Biochemist: The starting design is a 92-residue minibinder against the Rieske domain of chloroplastic choline monooxygenase from Beta vulgaris.

The target sequence is: WQVAGYSEQVKEKNQYFTGSLGNVEYLVSRDGQGELHAFHNVCTHRASILACGSGKKSCFVCPYHGWVYGLDGSLAKASKATETQNLDPKELGLAPLKVAEWGPFILI

The binder starts as: SFQEDANRLAMMFMEMGARSPKVAKKVMKKNEKRIRRVMHKFVRAQELQRQGRFKELRRVDKKFRKALKKLMKAMRADFERRMAAGEALSNN

A model of the two together, with the target as the first chain:
Amino acid sequence: WQVAGYSEQVKEKNQYFTGSLGNVEYLVSRDGQGELHAFHNVCTHRASILACGSGKKSCFVCPYHGWVYGLDGSLAKASKATETQNLDPKELGLAPLKVAEWGPFILI
Amino acid sequence: SFQEDANRLAMMFMEMGARSPKVAKKVMKKNEKRIRRVMHKFVRAQELQRQGRFKELRRVDKKFRKALKKLMKAMRADFERRMAAGEALSNN
């Protein structure tokens, strides 16, 4: 277990933060249902960094191609490329990381 | 490193929680502002490291380590004081 951040960064629904541990770029979010998630901070379309900094969002939008991810990591909206390339949207969600909340700490 | 120091703080807190969740909660609430300030320095250190700003990282890391040591000492003392008070009431 490694400290990734602290609980106040995701105290409220729709809050998120980003960071890195070694070569791992991570994204931590609290979804609209209040559930805690962590992901590799990489868009599954073109492997670009998905989110920066910290704050509050209802979804993550890839800056290059506009793919939309829910705070639970699901792919909520993809370009026409998914339809024309016969890609399964359920397999294109964000890659998960294990995450735990322990008092004031977020661990991954 | 600042990562190892942050992990040590988390481990101390988990040990307190295993001994008494209620007392650990009270100690956290009393030290909430200090914990926040220490964790802000941790997050700043992470960002500086990610950006390769190592001169600034060294300065923040030094401040983080100093603040962390003071915080851990204060939390440990407060926790043990509260445990002793609770233990005395239980024995009566």

How does it sit?

Structural biologist: Its first helix lies against the target's Val3, Trp102, Pro104 and Phe105, with binder Gln3 and Asn7 hydrogen bonding to the Val3 backbone. Its second helix shares much of that surface and reaches the target's Tyr6, Glu8 and Tyr26. These structures, and every judgement that binding rises, falls or holds, are computed rather than measured.

Biochemist: Is the binder worse after Asn7 to Lys?

Structural biologist: No, it is predicted to bind about the same. Asn7, in the first helix, hydrogen bonds to the target's Gln2 and Val3 backbone, whereas lysine only grazes them. Binder Gln3 also loses its backbone bond, so these bonds seem dispensable here. The starting design stays.

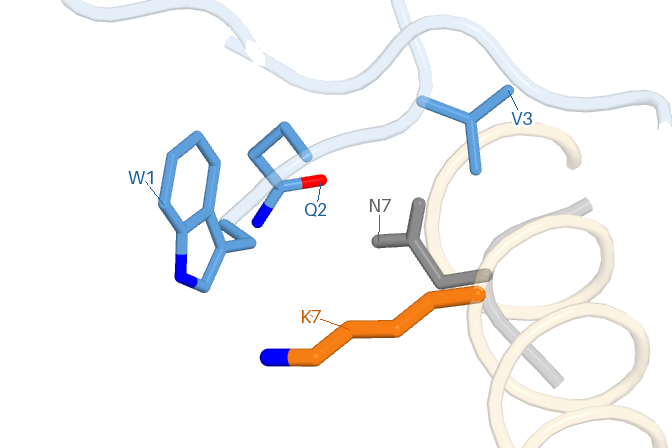
Asn7 to Lys, with the old side chain gray, the new one orange, and target Trp1, Gln2 and Val3 blue. Throughout, dashed lines are the polar contacts of just the one model drawn; only those that persist from model to model count as bonds in the text.

Biochemist: What do Arg36 to His and Met39 to Val do to complex formation?

Structural biologist: It is predicted to be disfavoured. In the second helix, Arg36 forms a salt bridge with target Glu8, and Met39 rests against target Tyr6 and Phe105. Shorter side chains may not reach those partners, but the candidate has no reliable modelled placement to confirm that.

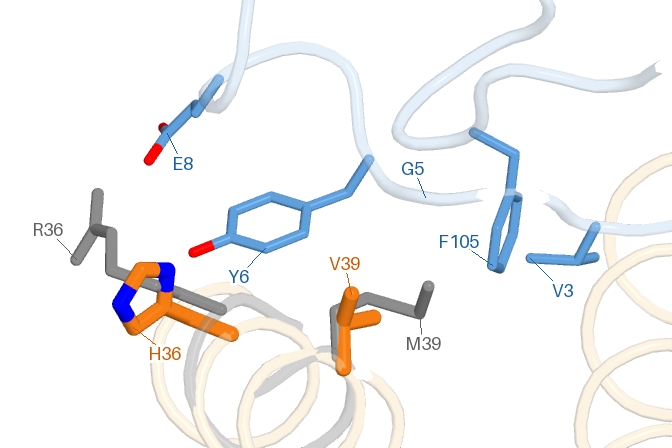
Met39 to Val and Arg36 to His, near target Tyr6, Glu8 and Phe105.

Biochemist: Is Phe42 to Ile an upgrade?

Structural biologist: No, it is a predicted downgrade. The ring of Phe42 reaches from the second helix to target Val3, while isoleucine makes no lasting contact, probably because it is too short.

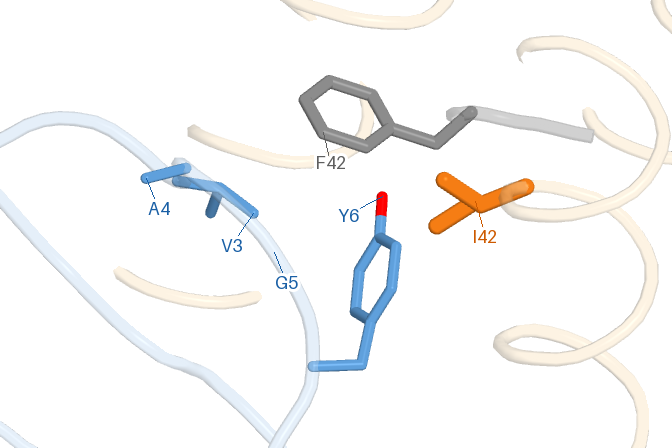
Phe42 to Ile, beside target Val3, Ala4, Gly5 and Tyr6.

Biochemist: Does binding suffer with Ile35 to Val and Val43 to Asn?

Structural biologist: No, it is expected to stay much the same. Position 35 still touches target Pro104, and position 43 trades packing against target Tyr6 for a hydrogen bond to Gln9. Binder Gln46 gains a bond to the target's Ser20 backbone, but neither replacement is kept.

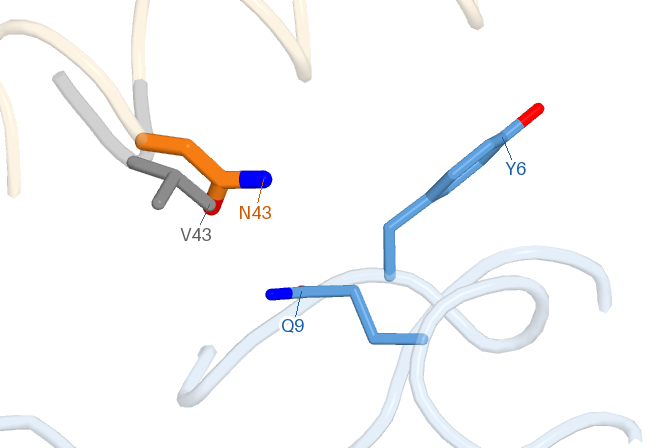
Val43 to Asn, with target Tyr6 and Gln9.

Biochemist: How should the complex fare with Ala10 to Glu and Met39 to Val?

Structural biologist: Its formation is predicted to be strongly disfavoured. Ala10 and Met39 meet target Phe105 from different helices. Burying a charge there while shortening the methionine could spoil that hydrophobic contact, though this is inference, since the candidate cannot be placed with confidence.

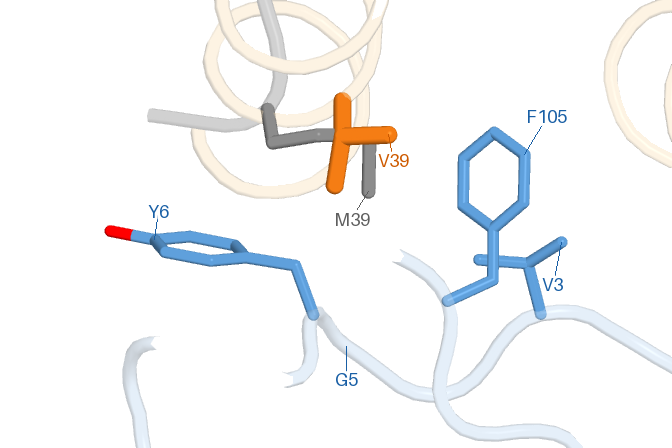
Met39 to Val, among target Val3, Gly5, Tyr6 and Phe105.

Biochemist: Are Gln3 to Arg and Arg36 to Val a step up?

Structural biologist: No, they are a computed sideways move. Arg3 keeps the glutamine's contacts with target Val3 and Leu21 and adds a hydrogen bond to the Ser20 backbone, while binder Arg50 gains one to target Thr18. Val36 touches target Glu8 without the salt bridge, so gains and losses may cancel.

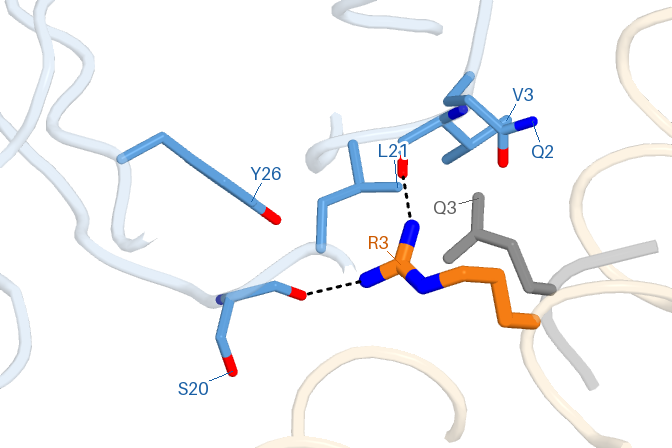
Gln3 to Arg, near target Val3, Ser20 and Leu21.

Biochemist: Is the binder worse after Met39 to Lys and Arg50 to Glu?

Structural biologist: Yes, it is predicted to bind far worse. Arg50 only skims target Thr18, Gly19 and Ser20, whereas Met39 sits against the target's Tyr6 and Phe105 rings. I suspect the charge at 39, but no trustworthy complex emerges, and the replacements come together.

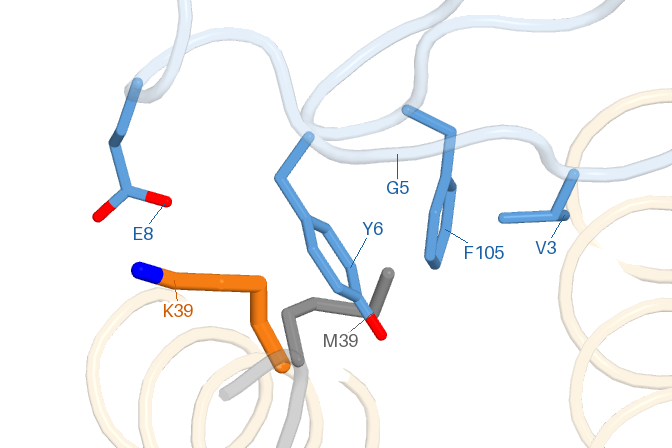
Met39 to Lys, with target Tyr6, Glu8 and Phe105.

Biochemist: What is the forecast for Arg50 to Gln alone?

Structural biologist: Complex formation is predicted to be favoured, making this the best design so far. Like arginine, glutamine at this second-helix position only brushes target Thr18, Gly19 and Ser20. It removes a positive charge, but its contacts do not explain the gain.

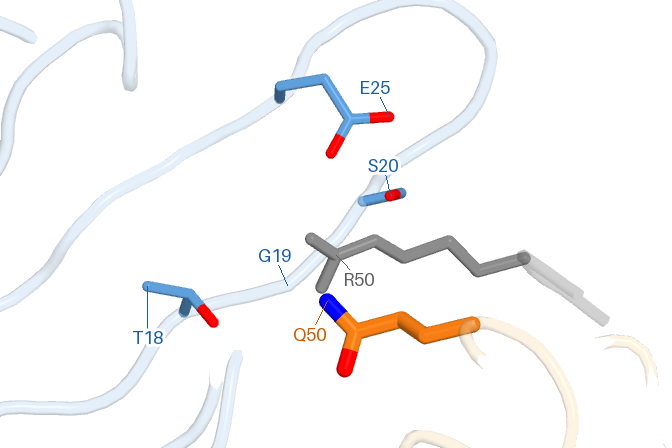
Arg50 to Gln, beside target Thr18, Gly19, Ser20 and Glu25.

Biochemist: On that design, are Gln46 to Lys and Gln49 to Glu an upgrade?

Structural biologist: Yes, they are a predicted upgrade, and both carry forward. Gln46 hydrogen bonds to the target's Tyr26 and Ala4 backbone; Lys46 bonds to its Ser20 backbone instead, a suitable job for a long side chain ending in a donor. Position 49 stays clear of the target. Glu49 might steady Lys46 from a helical turn away, but neither can be credited alone.

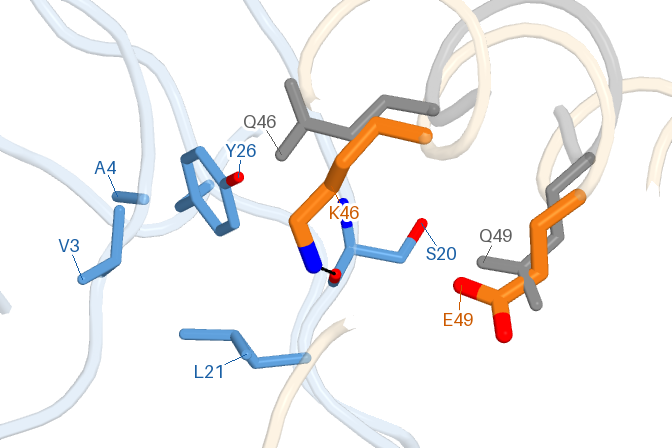
Gln46 to Lys and Gln49 to Glu, with target Ala4, Ser20 and Tyr26.

Biochemist: Do Phe13 to Met and Arg82 to Met weaken binding?

Structural biologist: No, modelled binding improves, and both join the best design so far. Met13 touches target Trp102, Pro104 and Phe105 as phenylalanine does, and binder Met28 gains contact with Trp102. Position 82, in the third helix, has no persistent target contact either way. A flexible side chain at 13 may fit the rings better, though its effect is not isolated.

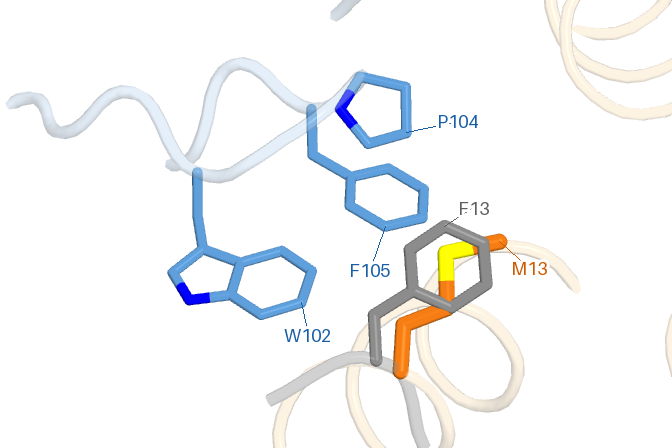
Phe13 to Met, against target Trp102, Pro104 and Phe105.

Biochemist: What happens to the complex with Met13 to Tyr and Phe42 to Pro?

Structural biologist: Its formation is predicted to be heavily disfavoured, with no dependable arrangement. Proline removes the ring that meets target Val3 and may disrupt the second helix. Tyrosine could also crowd the target's Trp102, Pro104 and Phe105, where Met13 fits.

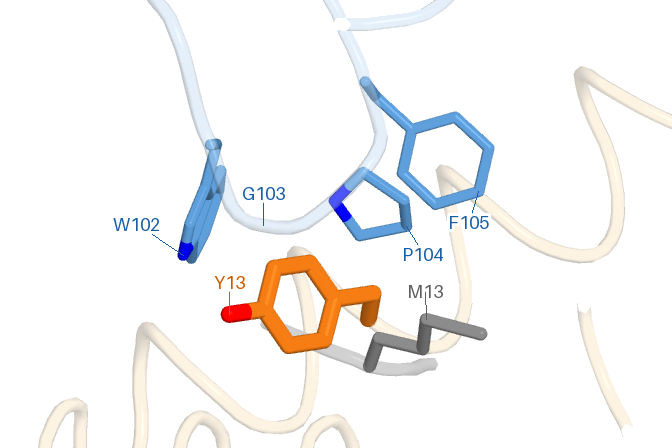
Met13 to Tyr, near target Trp102, Gly103, Pro104 and Phe105.

Biochemist: Do Met28 to Glu and His40 to Arg improve on the best design so far?

Structural biologist: No, the prediction is a sideways move. Glu28 largely gives up the methionine's contact with target Trp102. Arg40 stays against target Tyr6 and turns the histidine's hydrogen bond with Glu8 into a salt bridge, but binder Arg36 loses its own. The arginines may simply be trading roles.

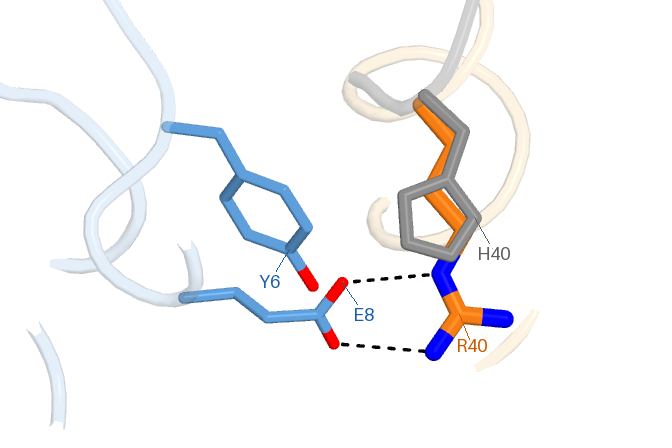
His40 to Arg, with target Tyr6 and Glu8.

Biochemist: Is binding poorer after Met28 to Arg and Ile35 to Glu?

Structural biologist: No, it is computed to be about equal. Position 28 shifts from target Trp102 to Gly103, and Glu35 lies against target Pro104 as isoleucine does. Binder Arg36 loses its salt bridge, while Gln50 gains a hydrogen bond to target Thr18. Positions 28 and 35 may be exposed enough to tolerate charge.

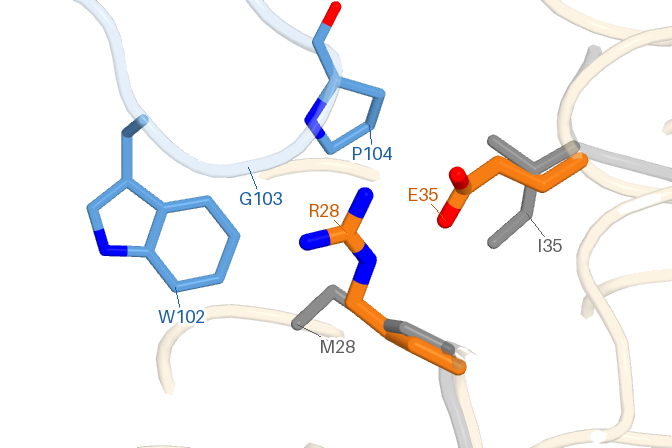
Met28 to Arg and Ile35 to Glu, beside target Trp102, Gly103 and Pro104.

Biochemist: How does His40 to Lys affect complex formation?

Structural biologist: It is predicted to leave it unaffected. Lysine loses the hydrogen bond to target Glu8 and most contact with Tyr6, while binder Asn7 gains a bond to target Gln2. The histidine appears replaceable.

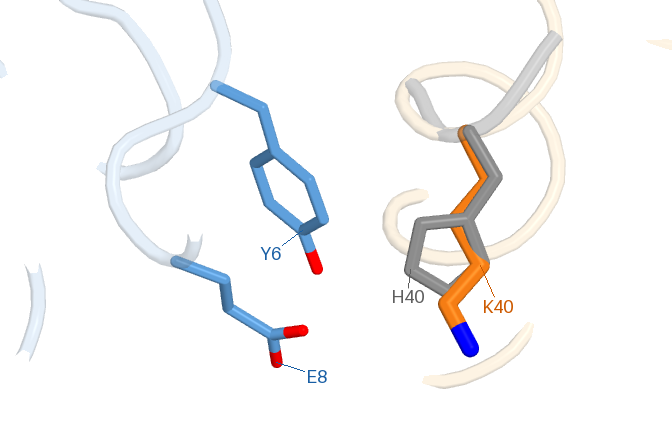
His40 to Lys, near target Tyr6 and Glu8.

Biochemist: Is Arg36 to Lys with Glu47 to Ala an upgrade?

Structural biologist: No, expected binding is level. Lysine retains the positive charge, the salt bridge to target Glu8 and the contact with Tyr6. Glu47 hardly reaches target Ser54, so alanine has little to lose.

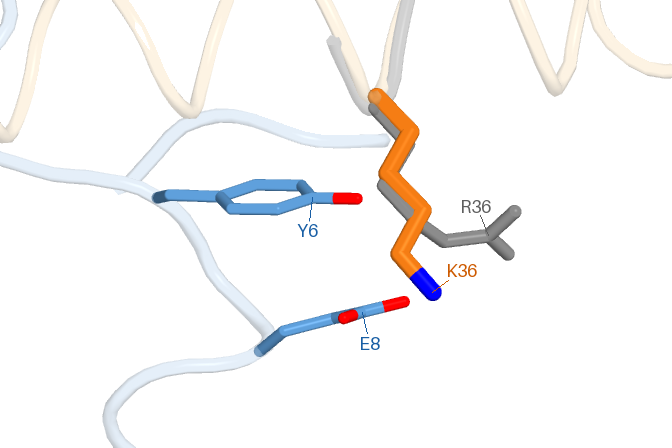
Arg36 to Lys, beside target Tyr6 and Glu8.

Biochemist: Is the binder worse after Lys46 to Phe?

Structural biologist: Yes, predicted binding is far worse. The ring lies against target Gly19 and Ser20 but cannot make the lysine's hydrogen bond to the Ser20 backbone. It probably covers polar backbone groups without offering them a partner.

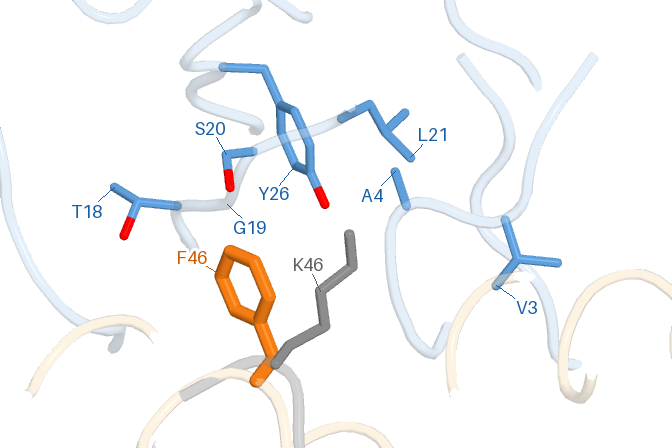
Lys46 to Phe, with target Gly19, Ser20 and Tyr26.

Biochemist: What do you expect for the complex with Gly17 to Ala and Arg36 to Glu?

Structural biologist: Its formation is predicted to be essentially unchanged. Alanine's methyl group, on the first helix, firms up a marginal contact with target Trp102. Glu36 loses the salt bridge to target Glu8 and most contact with Tyr6. The alanine may compensate, or the bridge may matter little.

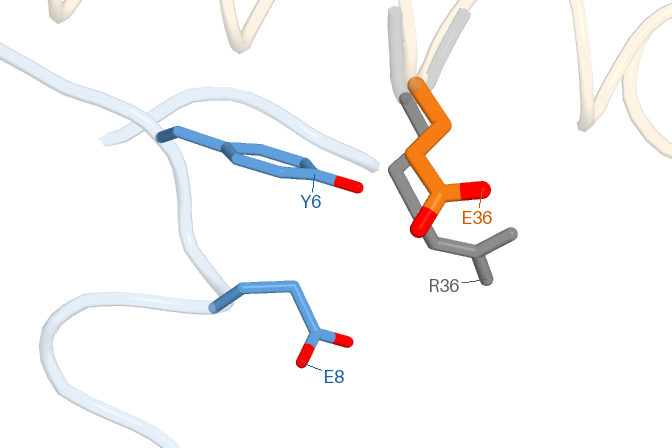
Arg36 to Glu, near target Tyr6 and Glu8.

Biochemist: Are Glu47 to Gln and Gln50 to His an improvement?

Structural biologist: No, they are modelled as a sideways move. His50 hydrogen bonds to target Glu25, which glutamine only grazes, and position 47 loses its faint contact with target Ser54. The added bond brings no evident benefit, and neither replacement is kept.

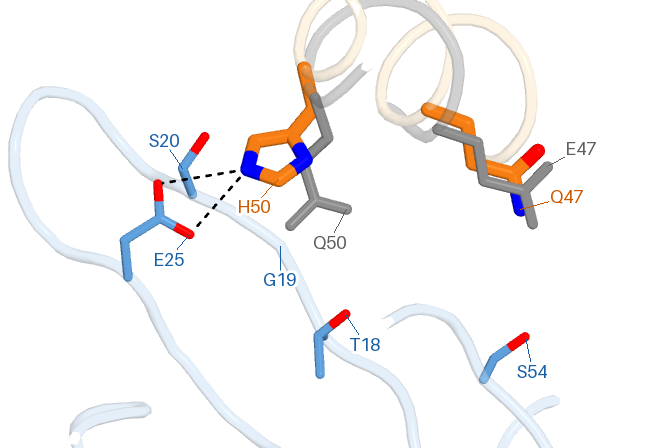
Gln50 to His and Glu47 to Gln, with target Thr18, Glu25 and Ser54.

Biochemist: Does binding fall with Asn7 to Ser and Met39 to Phe?

Structural biologist: Yes, it is predicted to fall sharply, and the binder's placement becomes uncertain. Serine may not reach the asparagine's partners, target Gln2 and Val3, and a rigid ring may not fit where methionine meets target Tyr6 and Phe105. Since lysine is tolerated at 7 in the starting design, position 39 is the likelier cause.

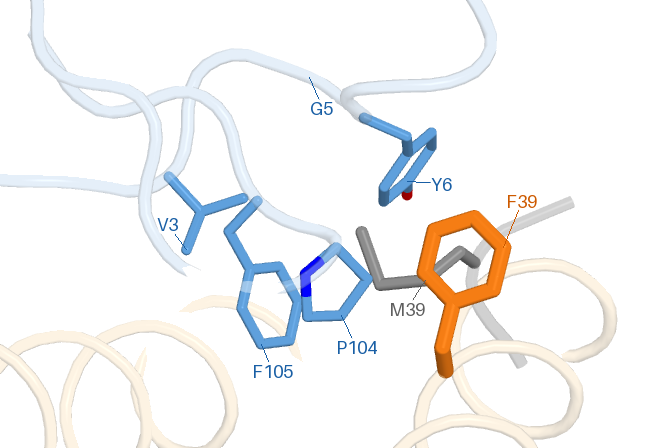
Met39 to Phe, among target Val3, Tyr6, Pro104 and Phe105.

Biochemist: Which design is best overall?

Structural biologist: The one combining Phe13 to Met, Gln46 to Lys, Gln49 to Glu, Arg50 to Gln and Arg82 to Met. It is predicted to bind far better than the start, with a confidently modelled interface.

Its sequence is: SFQEDANRLAMMMMEMGARSPKVAKKVMKKNEKRIRRVMHKFVRAKELEQQGRFKELRRVDKKFRKALKKLMKAMRADFERMMAAGEALSNN

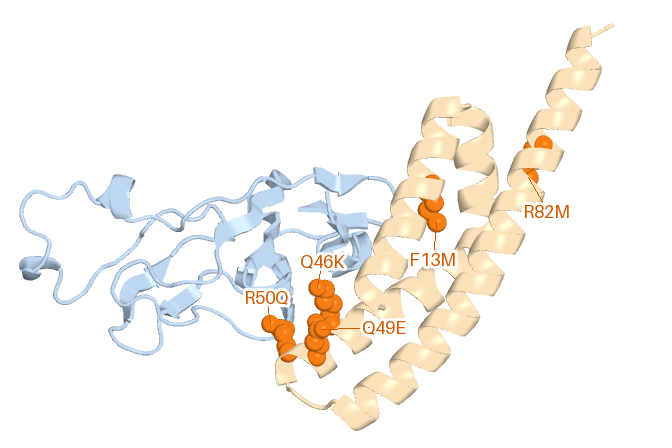
The whole final complex, with the target pale blue, the binder pale orange, and side chains that differ from the start as orange spheres.

Biochemist: So what does this target want from a binder?

Structural biologist: The predictions favour closely fitted hydrophobic side chains over the target's Val3, Tyr6, Trp102, Pro104 and Phe105. On the binder, that means a small Ala10, flexible methionines at 13 and 39, and an aromatic Phe42, though only position 42 among these is tested alone. Beside the target strand from Thr18 to Ser20, they favour polar residues: a hydrogen bond donor at binder position 46, best as lysine accompanied by Glu49, and glutamine or histidine at 50. Binder positions 28, 35, 36 and 40 are more forgiving, and a salt bridge to target Glu8 appears optional.

They argue against phenylalanine at 46 and isoleucine or proline at 42, and they cast suspicion on a charge at 10 or tyrosine at 13. They also favour leaving Met39 alone, since every candidate that shortens it, charges it or makes it aromatic fares worse, albeit always alongside another replacement.